# Changing a nanobody's interface, trial by trial

The target is the Peptidase C-terminal archaeal/bacterial domain-containing protein from a Verrucomicrobiota bacterium.

Target sequence (possibly a single domain): MREDYWGGDLGSGEKKAVRQQLFKGNEYWFWLGTEVDKAKVSVHVYDSDGKLAEEPDSWEKGHFAAAHVIPKATGSYFIIVSVEQSPEERTHWALVYGFR

Starting nanobody, numbered sequentially rather than by an antibody scheme: QVQLQESGGGLEQPGGSLRLSCATSGVSLGIFSMGWYRQAPGKQRELVATFVLRRNADYADFVEGRFTISRDNAKNTVYLQMNGLRPEDTAVYYCHAELINEVNGIIKSYWGQGTQVTVSS

Predicted starting complex, target first:
Amino acid sequence: MREDYWGGDLGSGEKKAVRQQLFKGNEYWFWLGTEVDKAKVSVHVYDSDGKLAEEPDSWEKGHFAAAHVIPKATGSYFIIVSVEQSPEERTHWALVYGFR
Amino acid sequence: QVQLQESGGGLEQPGGSLRLSCATSGVSLGIFSMGWYRQAPGKQRELVATFVLRRNADYADFVEGRFTISRDNAKNTVYLQMNGLRPEDTAVYYCHAELINEVNGIIKSYWGQGTQVTVSS
Repeated sequence: MREDYWGGDLGSGEKKAVRQQLFKGNEYWFWLGTEVDKAKVSVHVYDSDGKLAEEPDSWEKGHFAAAHVIPKATGSYFIIVSVEQSPEERTHWALVYGFR
Repeated sequence: QVQLQESGGGLEQPGGSLRLSCATSGVSLGIFSMGWYRQAPGKQRELVATFVLRRNADYADFVEGRFTISRDNAKNTVYLQMNGLRPEDTAVYYCHAELINEVNGIIKSYWGQGTQVTVSS
């Protein structure tokens, strides 16, 4: 399984858009995490028209979250990474994706 | 410097109409979303209507077809047409935008000052 990743830091309530080309016929997972145990993060995926593209088994659990995407169309998607709450002023995060 | 300024609020009778406007200025970032929220006294702020990217508007269920969000890109302005007003629509209405920095992808949230809508029985 090929993996690509992104990293950065965000303050509480901040978000970052990661743009990624996704292909119809593939199945994608995006996993978001932080080492800050008390942080709350979220990841959401939108298609190029702004429609939420994630499957219902996507989940958020404290300092980890995951989005499951089975694209209805090939195109550019926005993966929105958020630090919802954190005890840290800046929270370092990592986003990894895989597909099959 | 990004600024959002609402106007068009006021006092109206049940069944009446109001049109809210949100003028934007200082926008050098890509717009991810724009829309309207409202907050009644003692209640949490709640979404009314929003655009995300190029998608047609999404509305909260309580709107029930009575409100329409629209935009005029030439004037950098977003509107909320409010018809069939009810006393429970009484609230401060806030314009909200999320803007993407095209260099680093960071999204920042911006709020207007709010405009009061009052619907008297």

All structures and outcomes here are computed predictions, untested by experiment.

## Trial 1

How would you describe the impact of G105E on binding? Strongly negative, the prediction says. In the starting binder, G105 sits in CDR3 and makes a backbone-to-backbone hydrogen bond with target A17. With glutamate there, the binder cannot be placed reliably on the target. Glycine has no side chain and adopts backbone angles that other residues resist, so glutamate may crowd the site or distort the loop. The starting design remains the running best.

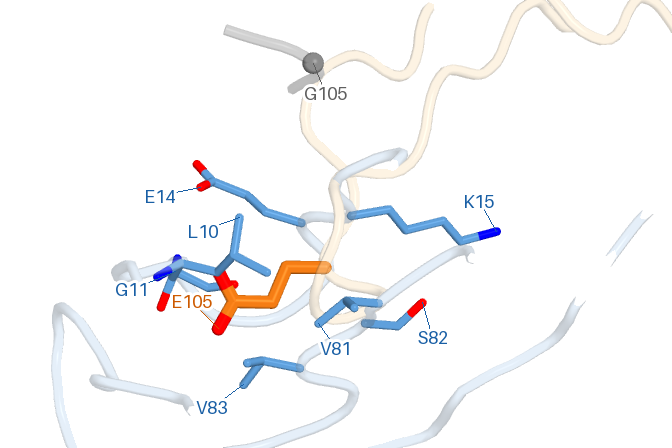
G105E overlaid on the earlier pose near target L10, K15 and S82, with the old residue gray, the new one orange and target residues blue. These views use one predicted model apiece and draw its polar contacts as dashes; the text goes by what most predictions agree on, which may be fewer bonds.

## Trial 2

What verdict would you give R54L + G105E? Unfavourable; predicted binding goes down. In CDR2, binder R54 forms a salt bridge with target D49 and a hydrogen bond to the backbone of target S48. A leucine side chain can make neither, and no dependable complex emerges. Since G105E is harmful alone, R54L cannot be judged here.

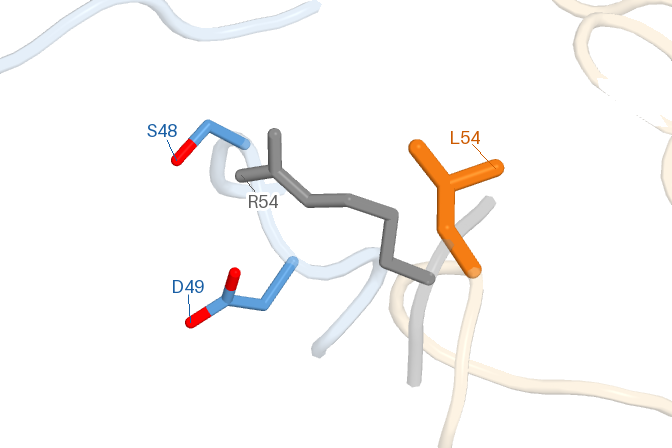
R54L overlaid on the earlier pose, beside target S48 and D49.

## Trial 3

Is R55K + G105E a help, a hindrance, or neither? A major hindrance to predicted binding. Binder R55, in CDR2, rests against target G50 and shares a backbone hydrogen bond with target D49. Lysine keeps the positive charge, but the variant's placement is uncertain. G105E could account for the whole loss.

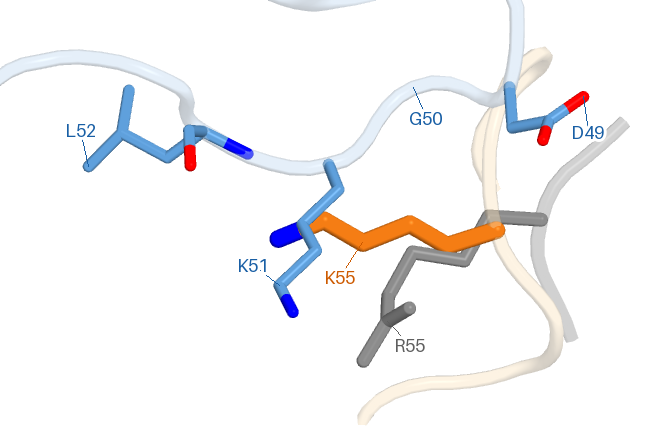
R55K overlaid on the earlier pose, near target D49, G50 and K51.

## Trial 4

Does I106E + I107L damage the interface? No, predicted binding holds about level, and the running best stays. In CDR3, binder I106 lies against target K16, whereas E106 only grazes target K15, K16 and R90. Binder L107 keeps the backbone hydrogen bond to target K15 and the packing with K15 and A17, trading target I80 for K16. Binder R54 also loses its bond to target S48. The similar size of leucine and isoleucine may help explain the tolerance.

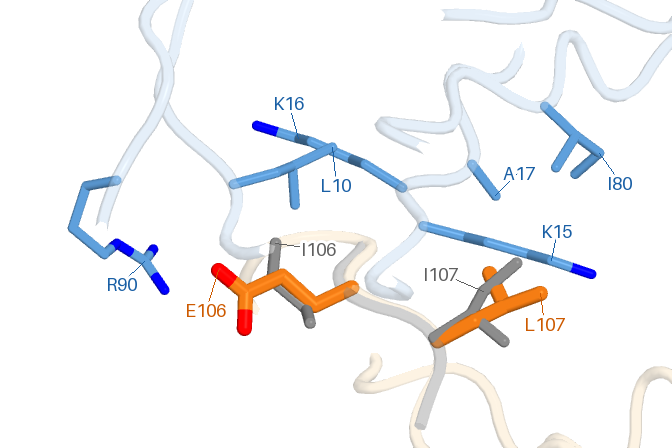
I106E + I107L among target K15, K16, A17, I80 and R90.

## Trial 5

Does L53S + G105A make the binder stick better? No, it makes predicted binding far worse, with no reliable bound arrangement. Binder L53, in CDR2, nestles against target D49, G50 and F78, and small, polar serine offers much less surface to that aromatic ring. Alanine adds just a methyl group at binder position 105, though even that may be too much. Either change could be responsible.

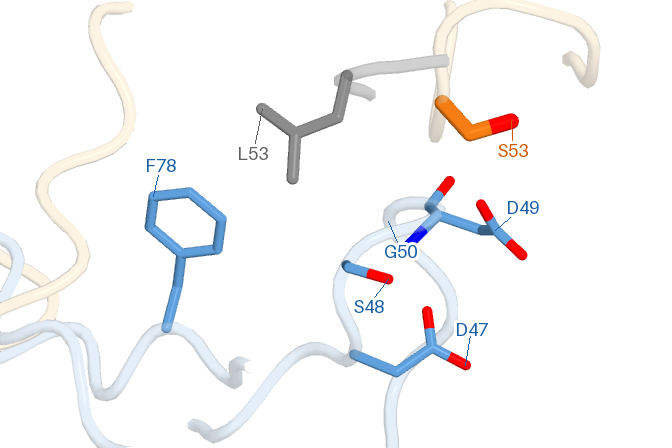
L53S overlaid on the earlier pose, near target D49, G50 and F78.

## Trial 6

Is the effect of R55Y + I107Y on affinity positive, negative, or null? Negative, and predicted to be large. Binder I107 fits against target K15, A17 and I80, while binder R55 meets target D49 and G50. With two tyrosines, the binder's position becomes uncertain. A bulky ring may fit poorly at either site or both.

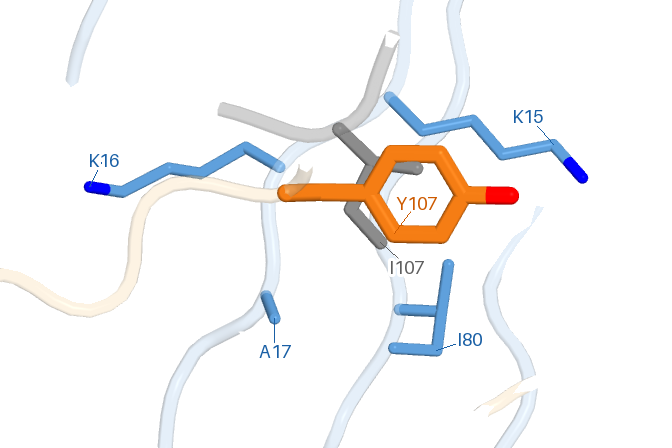
I107Y with target K15, K16, A17 and I80.

## Trial 7

How would you describe the impact of V52I + E98D? Negligible, by prediction, so neither change is kept. In CDR2, binder V52 contacts target Y46, and the larger isoleucine also reaches target G50. In CDR3, binder E98 forms a salt bridge with target K15, which the shorter aspartate scarcely reaches. A gain may offset a loss, or both may matter little.

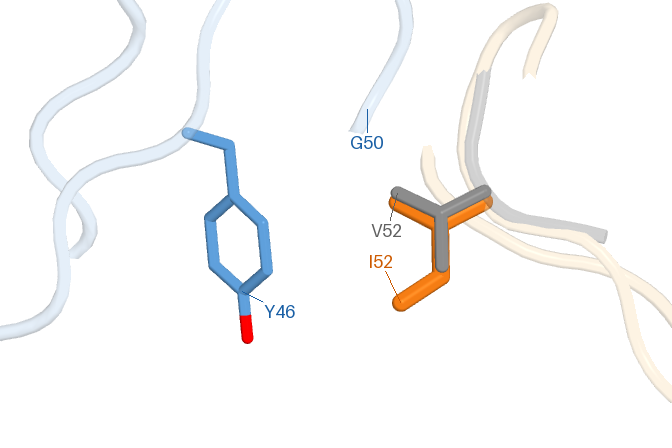
V52I beside target Y46 and G50.

## Trial 8

What verdict would you give R55K + I100M? Favourable; predicted binding goes up, and this becomes the running best. Binder K55 forms a salt bridge with target D49, replacing arginine's backbone bond to D49 and its contact with target G50. In CDR3, binder M100 covers target A17 and F78 as isoleucine did, while binder R54 loses its bond to target S48. Lysine plausibly suits the acidic loop, and flexible methionine the nonpolar patch, but their contributions cannot be separated.

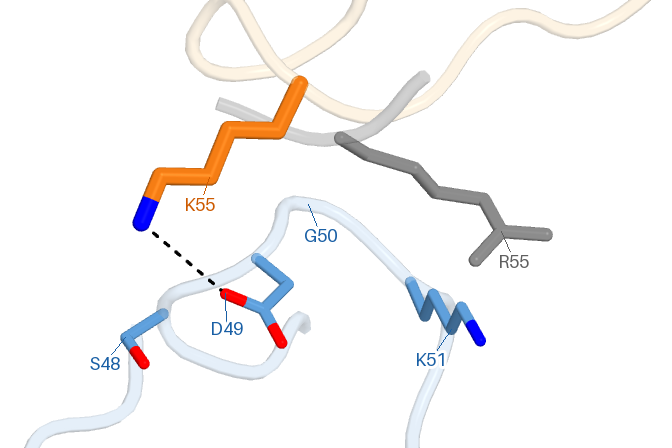
R55K with target S48, D49, G50 and K51.

## Trial 9

On the new running best, is G105E a help, a hindrance, or neither? A severe hindrance, as modelled. Binder G105 still bonds to the backbone of target A17, and the glutamate variant again has no dependable placement. The changes at binder positions 55 and 100 apparently do not compensate.

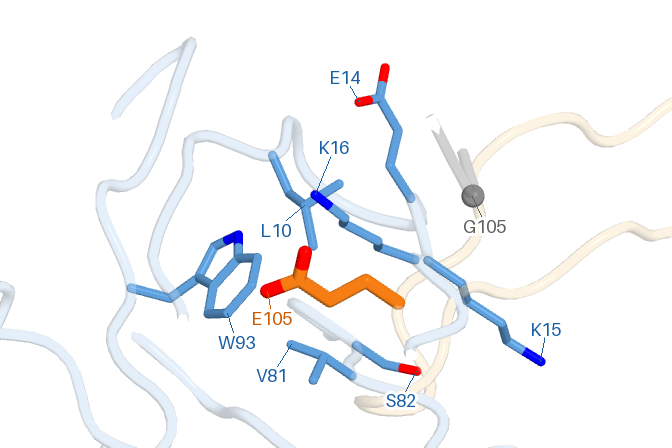
G105E overlaid on the earlier pose, near target L10, K15, K16 and W93.

## Trial 10

Does L53M + E98I damage the interface? Yes, binding is expected to suffer badly, and no clear complex is predicted. Isoleucine cannot reproduce the salt bridge from binder E98 to target K15. Methionine stays hydrophobic but may fit differently where binder L53 meets target S48, D49, G50 and F78. The lost charge is a plausible cause, though it is not isolated.

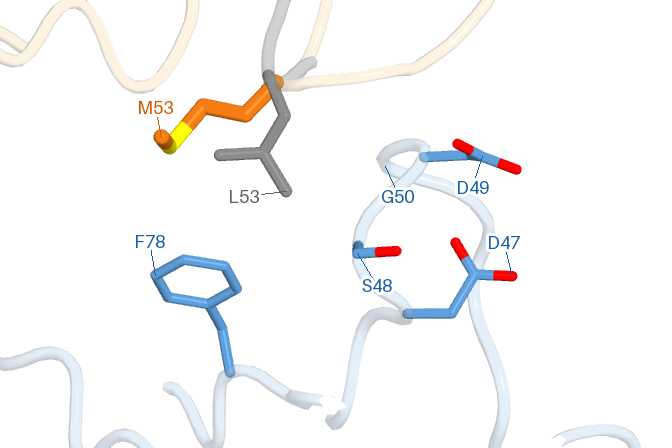
L53M overlaid on the earlier pose, near target S48, D49, G50 and F78.

## Trial 11

Does E102P make the binder stick better? No, predicted binding becomes much worse, and the binder's placement is unreliable. Binder E102, in CDR3, has no lasting contact with the target, so lost contacts do not explain this. Proline restricts the backbone and removes an amide hydrogen, which may bend the loop away from its binding shape.

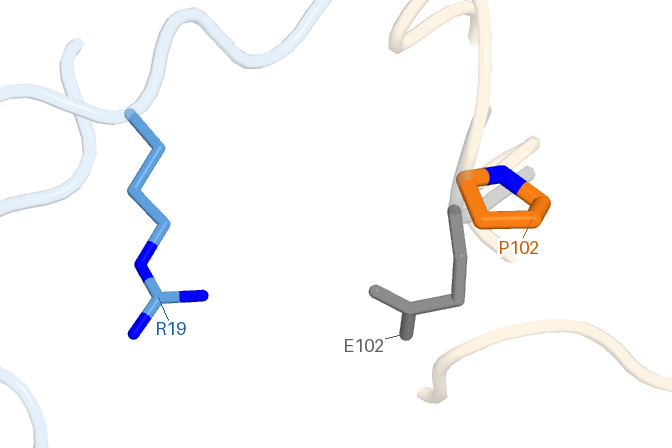
E102P near target R19.

## Trial 12

Is the effect of R54L on affinity positive, negative, or null? Positive, by prediction, and the change joins the running best. By now binder R54 has no persistent target contact, and L54 makes none either. Elsewhere, binder F32 in CDR1 gains contact with target F78, and binder K55 exchanges its salt bridge with target D49 for a hydrogen bond to the backbone of target S48. The benefit may be indirect, through how CDR2 settles.

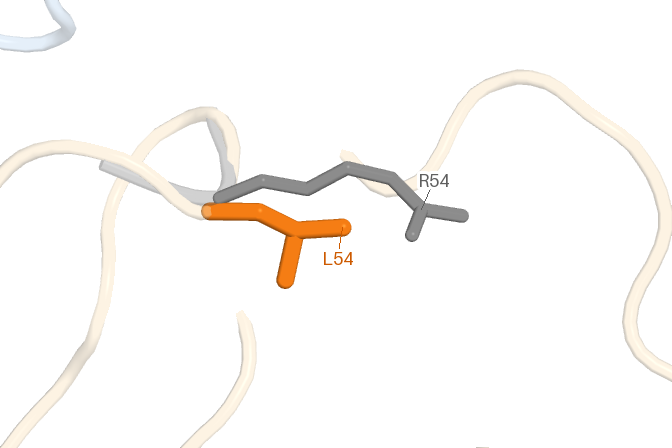
R54L, with no target residue near enough to draw.

## Trial 13

How would you describe the impact of V52I + G105E? Strongly negative, according to the prediction. Binder V52 now touches target Y46 and G50, and binder G105 bonds to target A17, but the variant's contacts cannot be established. Given its effect alone, G105E is the likelier cause.

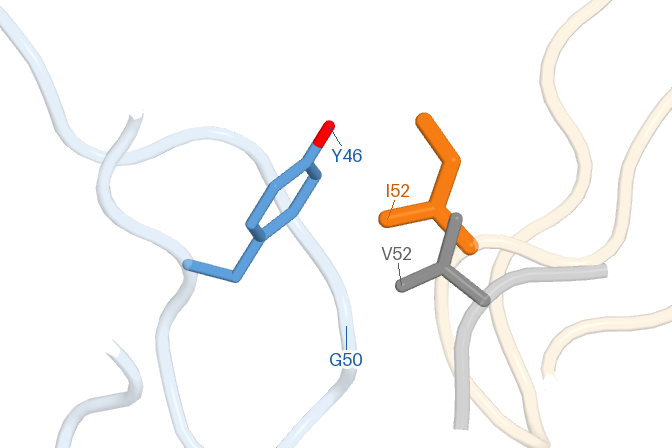
V52I overlaid on the earlier pose, beside target Y46 and G50.

## Trial 14

What verdict would you give G30D + G105E? Unfavourable; predicted binding falls steeply. Binder G30, in CDR1, makes no regular contact with the target, and the variant finds no convincing bound position. Disturbing binder G105 at target A17 is probably explanation enough, leaving the effect of G30D unknown.

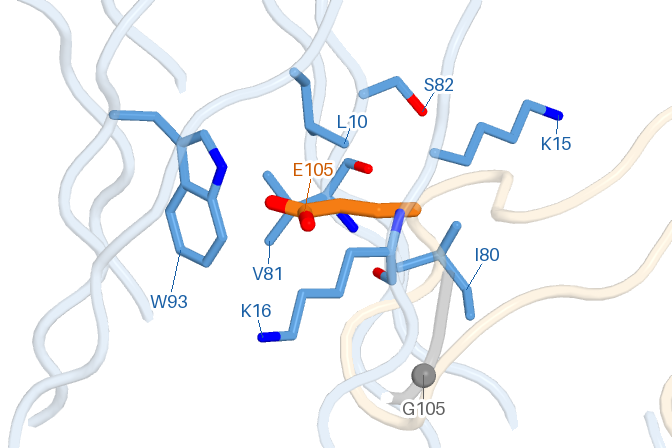
G105E overlaid on the earlier pose, near target K15, K16 and I80.

## Trial 15

Is V52I + D58V a help, a hindrance, or neither? A help to predicted binding, and both CDR2 changes enter the running best. Binder I52 meets target Y46 and G50 as valine did. Binder position 58 has no consistent target contact before or after, and binder F32 loses touch with target F78. These contacts do not explain the gain. Isoleucine may fill the space beside the tyrosine better, or removing a negative charge may help indirectly.

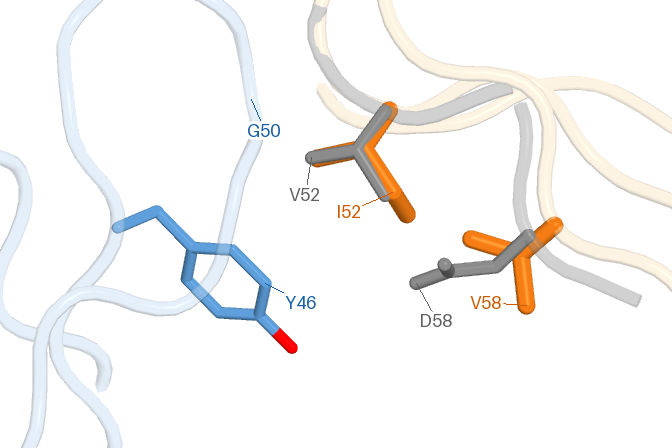
V52I + D58V, with target Y46 and G50.

## Trial 16

Does G105E + K108R damage the interface? Yes, predicted binding suffers. This time the contacts can be read: binder E105 loses glycine's backbone bond to target A17 and only brushes target K16. Binder position 108, also in CDR3, makes no sustained contact as lysine or arginine. This supports the idea that glutamate disturbs the backbone pairing.

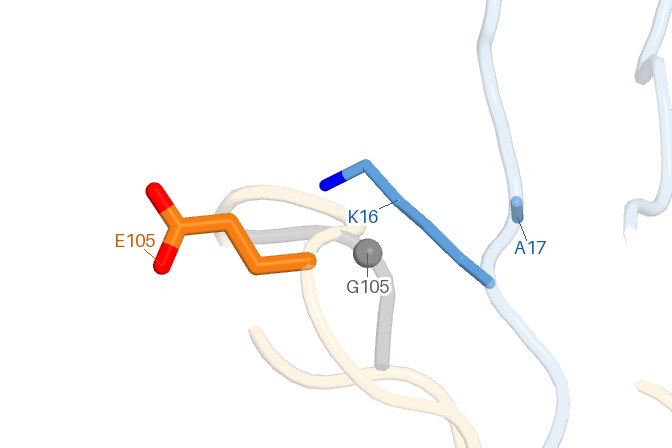
G105E with target K16 and A17.

## Trial 17

Does L53G + M100I make the binder stick better? No, modelled binding is far worse. Binder L53 sits against target S48, G50 and F78, whereas glycine merely skims target D49 and G50. Restoring binder I100 keeps target A17 but gives up F78. Binder K55 also loses its bond to target S48 and its packing against D49. Both changed positions thus let go of target F78, a plausible cause that cannot be assigned to either alone.

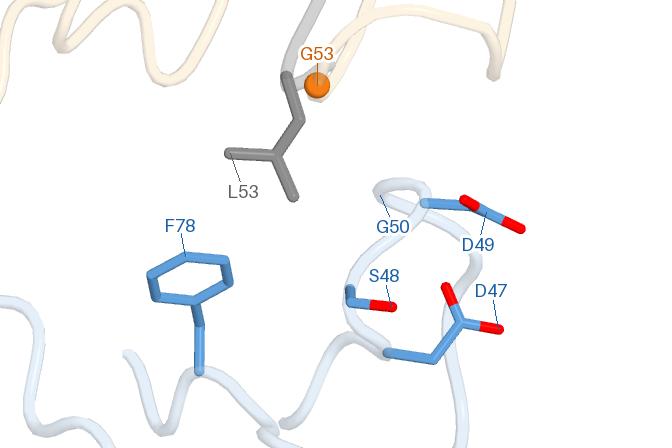
L53G with target S48, D49, G50 and F78.

## Trial 18

Is the effect of S33A + G105E on affinity positive, negative, or null? Sharply negative in the prediction, with no trustworthy placement. Binder S33, in CDR1, has no stable target contact to lose, so suspicion again falls on replacing binder G105, the backbone partner of target A17.

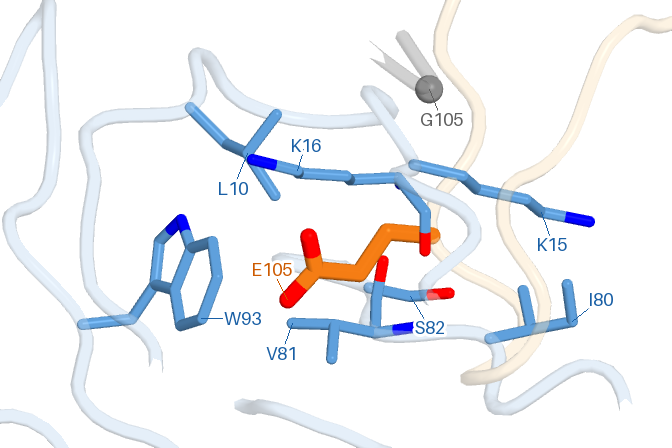
G105E overlaid on the earlier pose, near target L10, K15, I80 and W93.

## The best design

The best design comes from trial 15 and carries V52I + R54L + R55K + D58V + I100M. It is predicted to bind far better than the starting nanobody, and its interface is modelled with confidence.

Final sequence: QVQLQESGGGLEQPGGSLRLSCATSGVSLGIFSMGWYRQAPGKQRELVATFILLKNAVYADFVEGRFTISRDNAKNTVYLQMNGLRPEDTAVYYCHAELMNEVNGIIKSYWGQGTQVTVSS

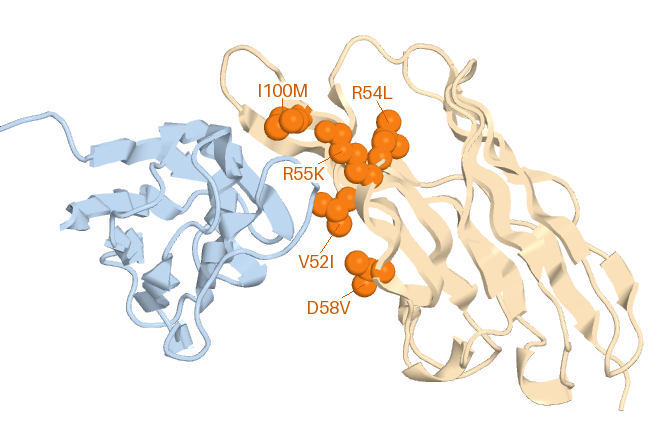
The whole final complex, with the target pale blue, the binder pale orange and the side chains that differ from the start as orange spheres.

## What this target wants from a binder

The predictions favour a CDR3 that pairs with the target strand from K15 to A17, through backbone hydrogen bonds from binder N104, G105 and I107. Glycine at 105 is the clearest preference, since every variant replacing it fares worse. Around it, they favour an aliphatic residue at binder position 107, an acidic one at 98 facing target K15, and a hydrophobic one such as methionine at 100, over target A17 and F78. Binder position 106 appears more tolerant.

They also favour hydrophobic cover for target Y46, F78 and I80, supplied by binder F32, I52 and L53. At the target's loop, binder K55 bonds to the S48 backbone and, in the final model, again forms a salt bridge with D49, while binder N56 bonds to the backbone of target G50. With K55 and M100 present, leucine is preferred to arginine at binder position 54, despite making no steady contact.

The predictions argue most directly against glutamate at binder position 105 and proline at 102. With less certainty, because the changes come in pairs, they discourage shrinking L53, removing the charge at 98, and placing tyrosines at 55 and 107.